The target is proteinase inhibitor I4 serpin, from bacteria.

Target sequence: MKYIPIIAMALAIGVQAQPAKPVTPAQVNHKYLKAFPKATEGKTRYVIVLPDKTRAEEGAFKVELIVGRMMDTDGVNRMFIGGKLEAKPLKGWGFTYYEAQLGPAASTLIGVPPGTPPVHKFVQGPSQLIRYNSRIPIVVYVSKGAEVRYRIWSATPETKKAAKN

Starting minibinder sequence: DDDDDDFYEYEDRLVALLDVLEAAKKKVAASGDEGFSPAARRLLDPAEKILEADDPSFLIEFLESITDDELRQLLRELSD

All structures and binding effects described here were computed, not measured.

## Variant 1: Y8D

With the substitution Y8D, predicted binding was about unchanged relative to the starting design. Y8, in a binder loop, had no stable contact with the target, whereas aspartate formed a salt bridge with target R55. Charge pairs can add little because both partners must shed water, which may have happened here. The starting design remained the parent, the best design so far and the basis of the next variant.

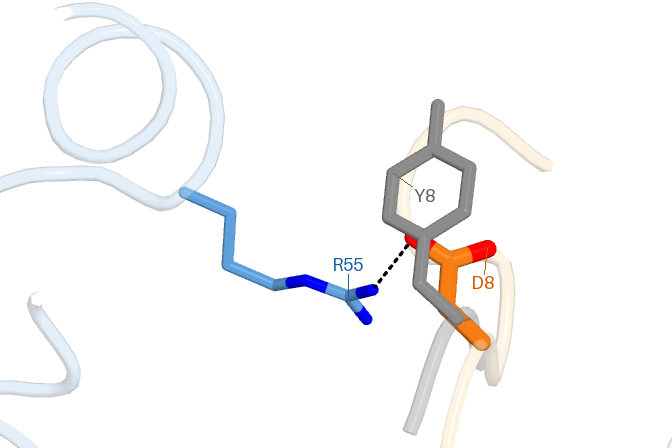
Binder Y8D beside target R55, with the old side chain in gray, the new one in orange and the target residue in blue. These views use one predicted model apiece and draw its polar contacts as dashes; the text counts only contacts that most of the models share.

## Variant 2: D12V

D12V was predicted to make a poorer binder than the parent. D12, in the binder's first helix, had formed salt bridges with target R55 and R131. The variant could not be placed reliably on the target, but valine has no charge to offer these arginines, so losing the pairing was the likely cause. D12 was kept.

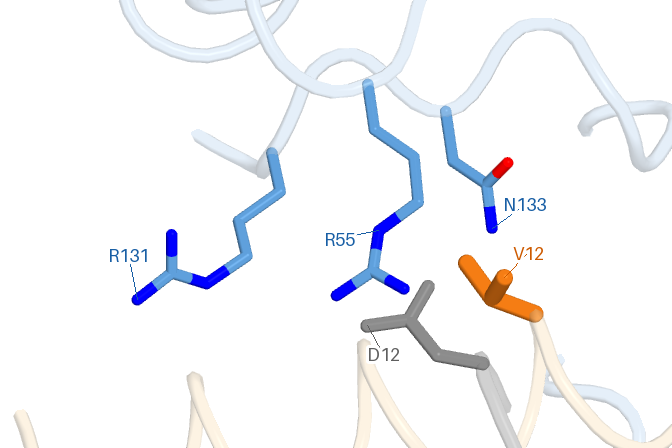
Binder D12V with target R55, R131 and N133.

## Variant 3: E9R and L14F

Together, E9R and L14F gave a binder modelled to be about as tight as the parent. In a binder loop, E9 had rested against target R131, while arginine found no lasting partner. In the first helix, L14 had touched target F95, and the larger phenylalanine also reached Y32 and I136.

The binder shifted, however, bringing its F7 against target A87, K88 and P89. Binder D12 lost its salt bridge to target R55, binder D19 lost its bridge to target K31, and binder V15 left target Y32. Gains and losses may have cancelled, and neither substitution was kept.

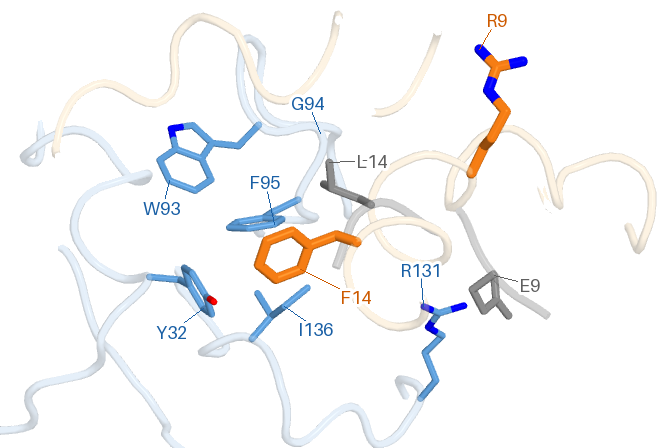
Binder E9R and L14F with target Y32, F95, R131, I136 and their neighbours.

## Variant 4: E11H and L59R

The sequence containing E11H and L59R was predicted to bind far more loosely than the parent. Binder E11, in the first helix, had hydrogen-bonded to the backbone and side chain of target T96 and touched I136. Binder L59, in the third helix, had lain against target W93.

No dependable complex emerged. Histidine may have failed to replace the glutamate's hydrogen bonds, or arginine may have disrupted a nonpolar contact, but the effects could not be separated. Both were dropped.

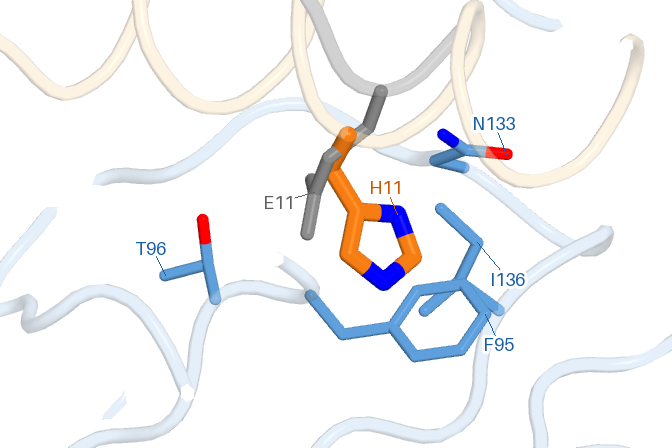
Binder E11H, laid onto the parent's pose, with target F95, T96, N133 and I136.

## Variant 5: L14V and L59I

For L14V with L59I, the prediction was improved binding relative to the parent. Binder V14 kept the leucine's contact with target F95 and added W93, while binder I59 stayed against W93. Elsewhere, binder E11 gained contact with target F95, and binder I50 lost contact with target W93.

Both new side chains are nonpolar and branch close to the backbone, which may have fitted these aromatic rings better. Neither could be credited alone, and the pair formed the new parent.

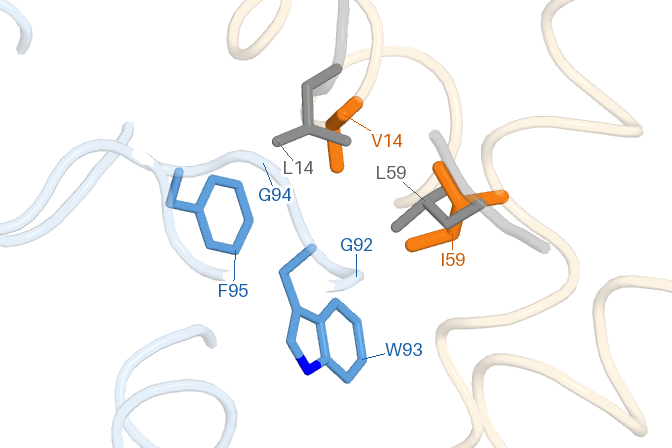
Binder L14V and L59I with target G92, W93, G94 and F95.

## Variant 6: D6T and F62I

D6T and F62I made what was expected to be a better binder than the parent. Neither binder position, 6 in a loop or 62 in the third helix, held a stable target contact before or after. Binder I50 did regain its contact with target W93, perhaps through repacking of the helices, but the contacts gave no direct explanation. Both substitutions were carried forward.

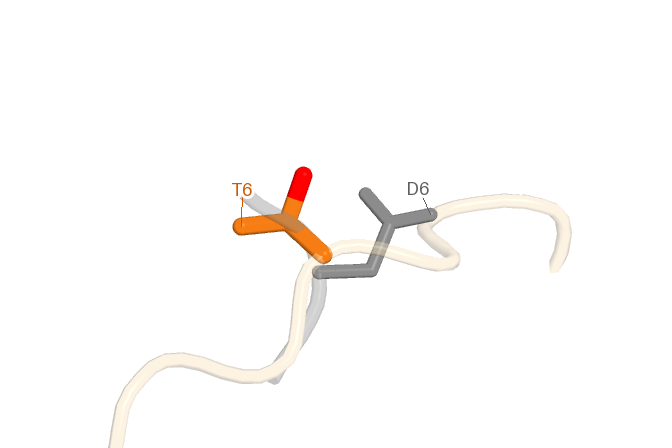
Binder D6T, with no target residue close enough to be drawn.

## Variant 7: L18V and E22Y

Combining L18V with E22Y produced a binder computed to be looser than the parent. In the first helix, L18 had touched target Y32 and W93, but the shorter valine reached only Y32. Binder E22, in the same helix, formed a salt bridge with target K31 in the parent, whereas tyrosine merely lay against that lysine.

A new hydrogen bond from the backbone of binder V15 to target Y32 apparently did not compensate. Either loss could have mattered, and the parent was retained.

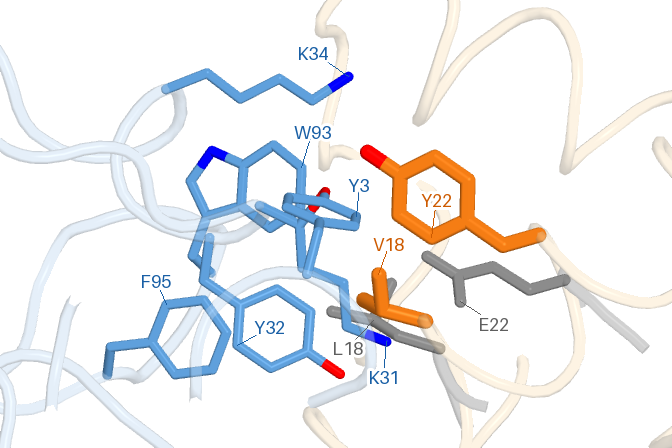
Binder L18V and E22Y with nearby target residues including K31, Y32 and W93.

## Variant 8: V15Y and E22D

The sequence carrying V15Y and E22D bound far more loosely than the parent in the prediction. Binder V15, in the first helix, had nestled against target R135 and I136, and binder E22 had paired with target K31.

The variant's position on the target was uncertain. Tyrosine may have been too bulky for the valine's space, and aspartate, though still negative, may have been too short to reach the lysine. Neither was kept.

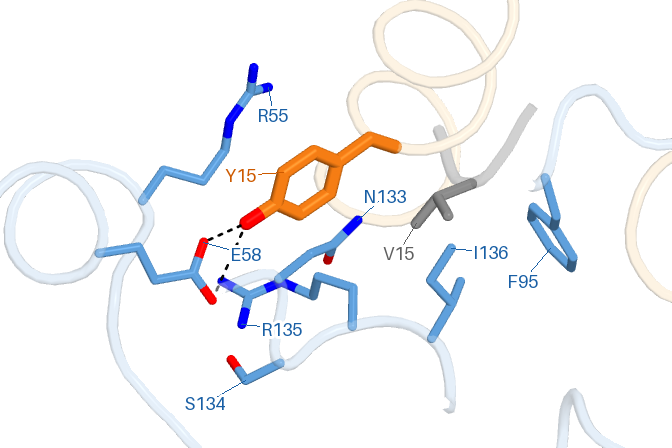
Binder V15Y among target residues including N133, R135 and I136.

## Variant 9: E48R

With E48R, predicted binding improved over the parent. This position in the binder's second helix made no persistent target contact as either glutamate or arginine, so contacts did not explain the gain. Reversing a charge on such an acidic binder might have eased repulsion within its own fold. E48R joined the parent.

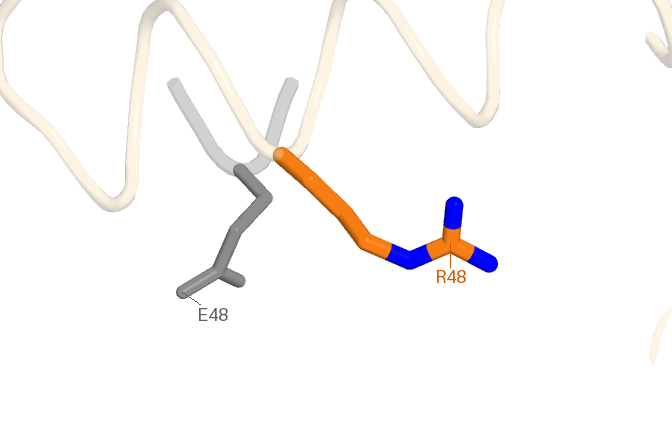
Binder E48R, with no target residue near enough to be shown.

## Variant 10: V14I and L18Y

V14I and L18Y were predicted to make a much poorer binder than the parent. Binder V14 had sat against target W93 and F95, and binder L18 against target Y32 and W93. Both substitutions added bulk to the same face of the first helix, so crowding against these rings was plausible, although there was no trustworthy bound structure to confirm it. The parent stayed as it was.

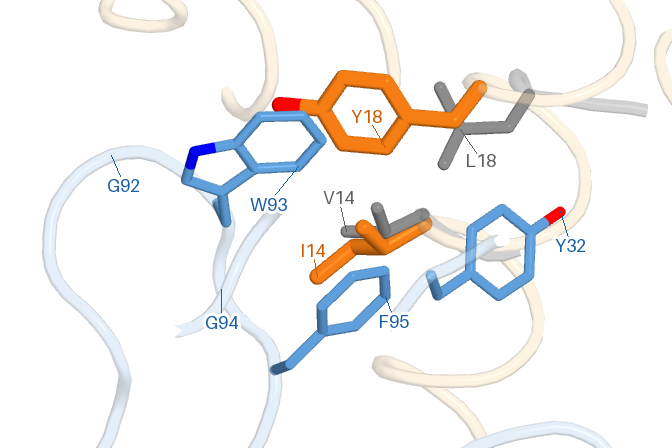
Binder V14I and L18Y with target Y32, G92, W93, G94 and F95.

## Variant 11: D3Q and P56H

D3Q with P56H yielded a binder modelled as far looser than the parent. Both positions lay in binder loops, where D3 had only grazed target T54 and R55, while P56 had rested on target G92 and W93.

The variant had no well-defined placement. Proline stiffens a loop and presents a compact nonpolar ring to tryptophan, making its loss a reasonable suspect, but D3Q also removed a charge near an arginine. Both were discarded.

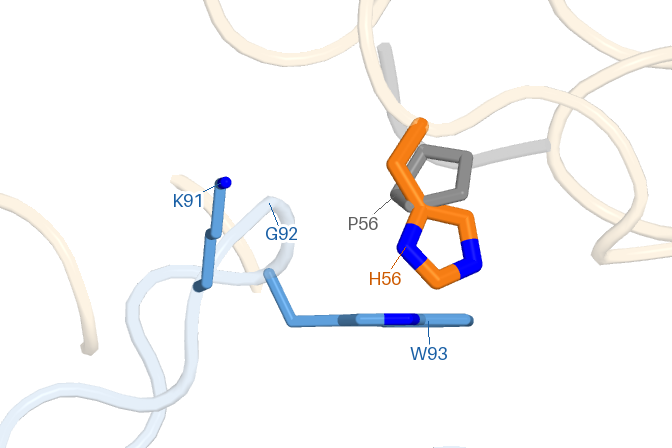
Binder P56H with target K91, G92 and W93.

## Variant 12: D19I and P56D

The sequence containing D19I and P56D was expected to bind much more loosely than the parent. Binder D19, in the first helix, by now only brushed target K31 and Y32. At binder position 56, a charged side chain replaced the ring that had met target G92 and W93.

Again, no reliable complex was obtained. A second large loss involving P56 strengthened the suspicion that the proline mattered, though neither variant isolated it. The pair was not kept.

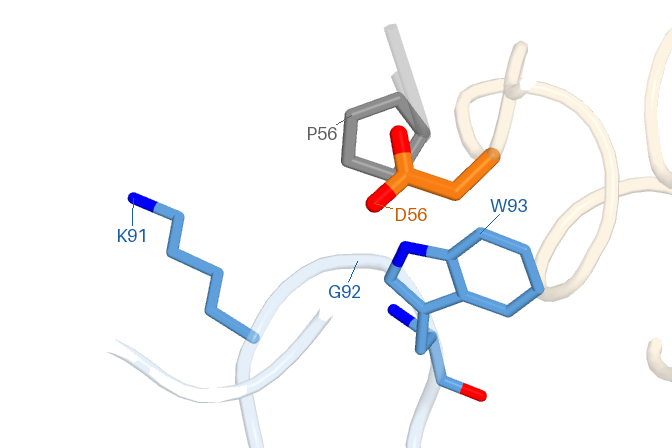
Binder P56D with target K91, G92 and W93.

## Variant 13: Y8D

For Y8D on the current parent, the prediction was weakened binding. Binder Y8 now lightly touched target R131, and aspartate made no stable contact, lacking the salt bridge to target R55 seen in variant 1. The same substitution had been roughly neutral there, showing how its effect depended on the surrounding design. Y8 stayed.

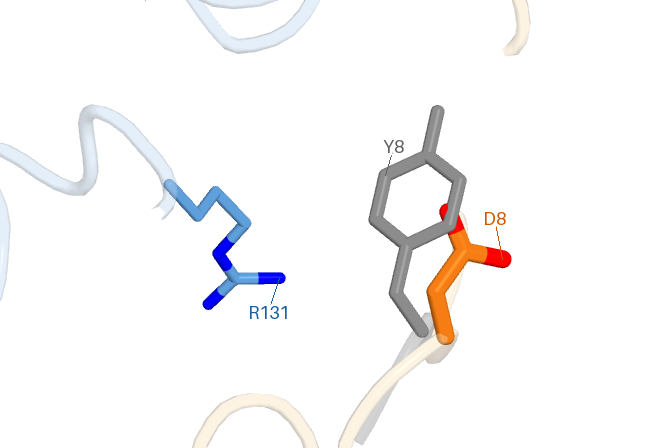
Binder Y8D beside target R131.

## Variant 14: D19L

D19L made a better binder than the parent, according to the prediction. Like the aspartate, binder L19 only skimmed target K31 and Y32, while elsewhere binder T6 came against target R55.

Leucine favours a helix more than aspartate does and is more easily shielded from water, and either property might have helped. The gain also suggested that losing D19 was not itself the problem in variant 12. D19L was carried forward.

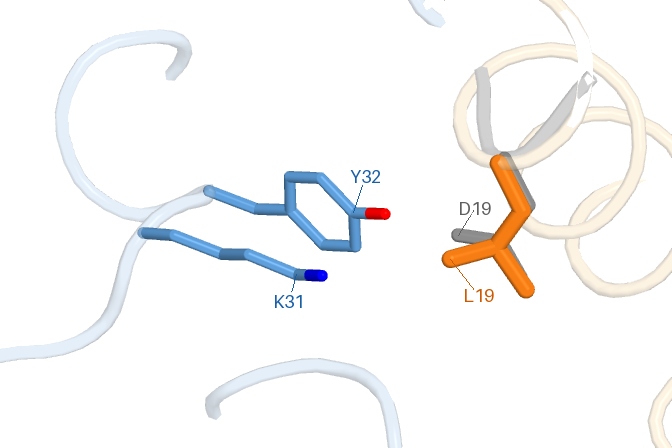
Binder D19L with target K31 and Y32.

## Variant 15: I60R

I60R gave a binder computed to be about as tight as the parent. I60, in the binder's third helix, had made only a glancing contact with target G92, and arginine made none that lasted. That contact probably contributed little, and the substitution was not adopted.

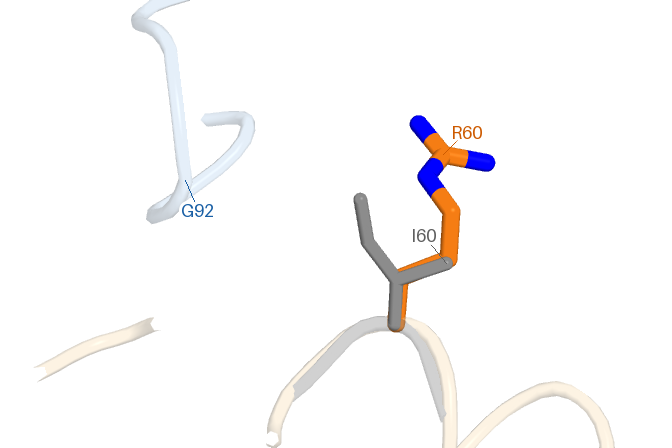
Binder I60R beside target G92.

## The final design

The best design was variant 14, carrying D6T, L14V, D19L, E48R, L59I and F62I. It was predicted to bind far better than the starting design, and its interface was modelled with confidence.

Final sequence: DDDDDTFYEYEDRVVALLLVLEAAKKKVAASGDEGFSPAARRLLDPARKILEADDPSFIIEILESITDDELRQLLRELSD

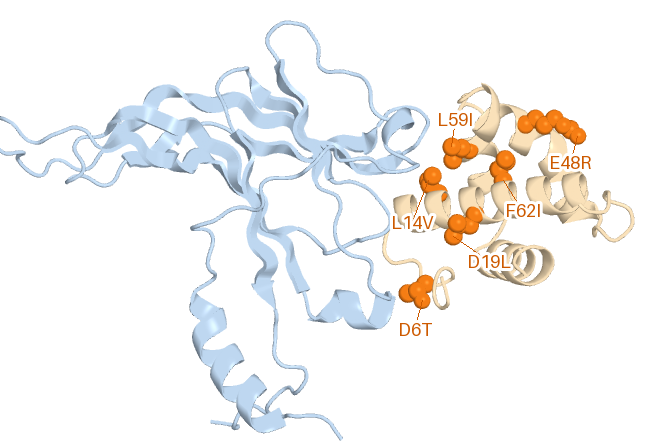
The final complex, with the target in pale blue, the binder in pale orange and the side chains that differ from the start as orange spheres.

## What this target wants from a binder

The predictions favoured nonpolar side chains of moderate size against target Y32, W93, F95 and I136. In the binder, V14 met target F95, V15 met target Y32, R135 and I136, and L18 spanned target Y32 and W93. Binder I50, P56 and I59 gathered around that same tryptophan.

Around this core, they favoured acidic side chains. Binder D12, the only one of these whose value was shown by a lone substitution, paired with target R55 and R131 and hydrogen-bonded to N133. Binder E11 hydrogen-bonded to target T96, while salt bridges joined binder E22 to target K31, binder D54 to target K34, and binder D3 and D4 to target R135. At or beyond the edge of the interface, predicted binding was better with leucine at binder position 19, arginine at 48 and, in the later parent, tyrosine retained at 8.

The predictions argued against removing the charge of binder D12. With less certainty, because these substitutions came in pairs, they also argued against replacing binder E11, E22 or P56, putting tyrosine at 15 or 18, shortening L18, or placing arginine at 59.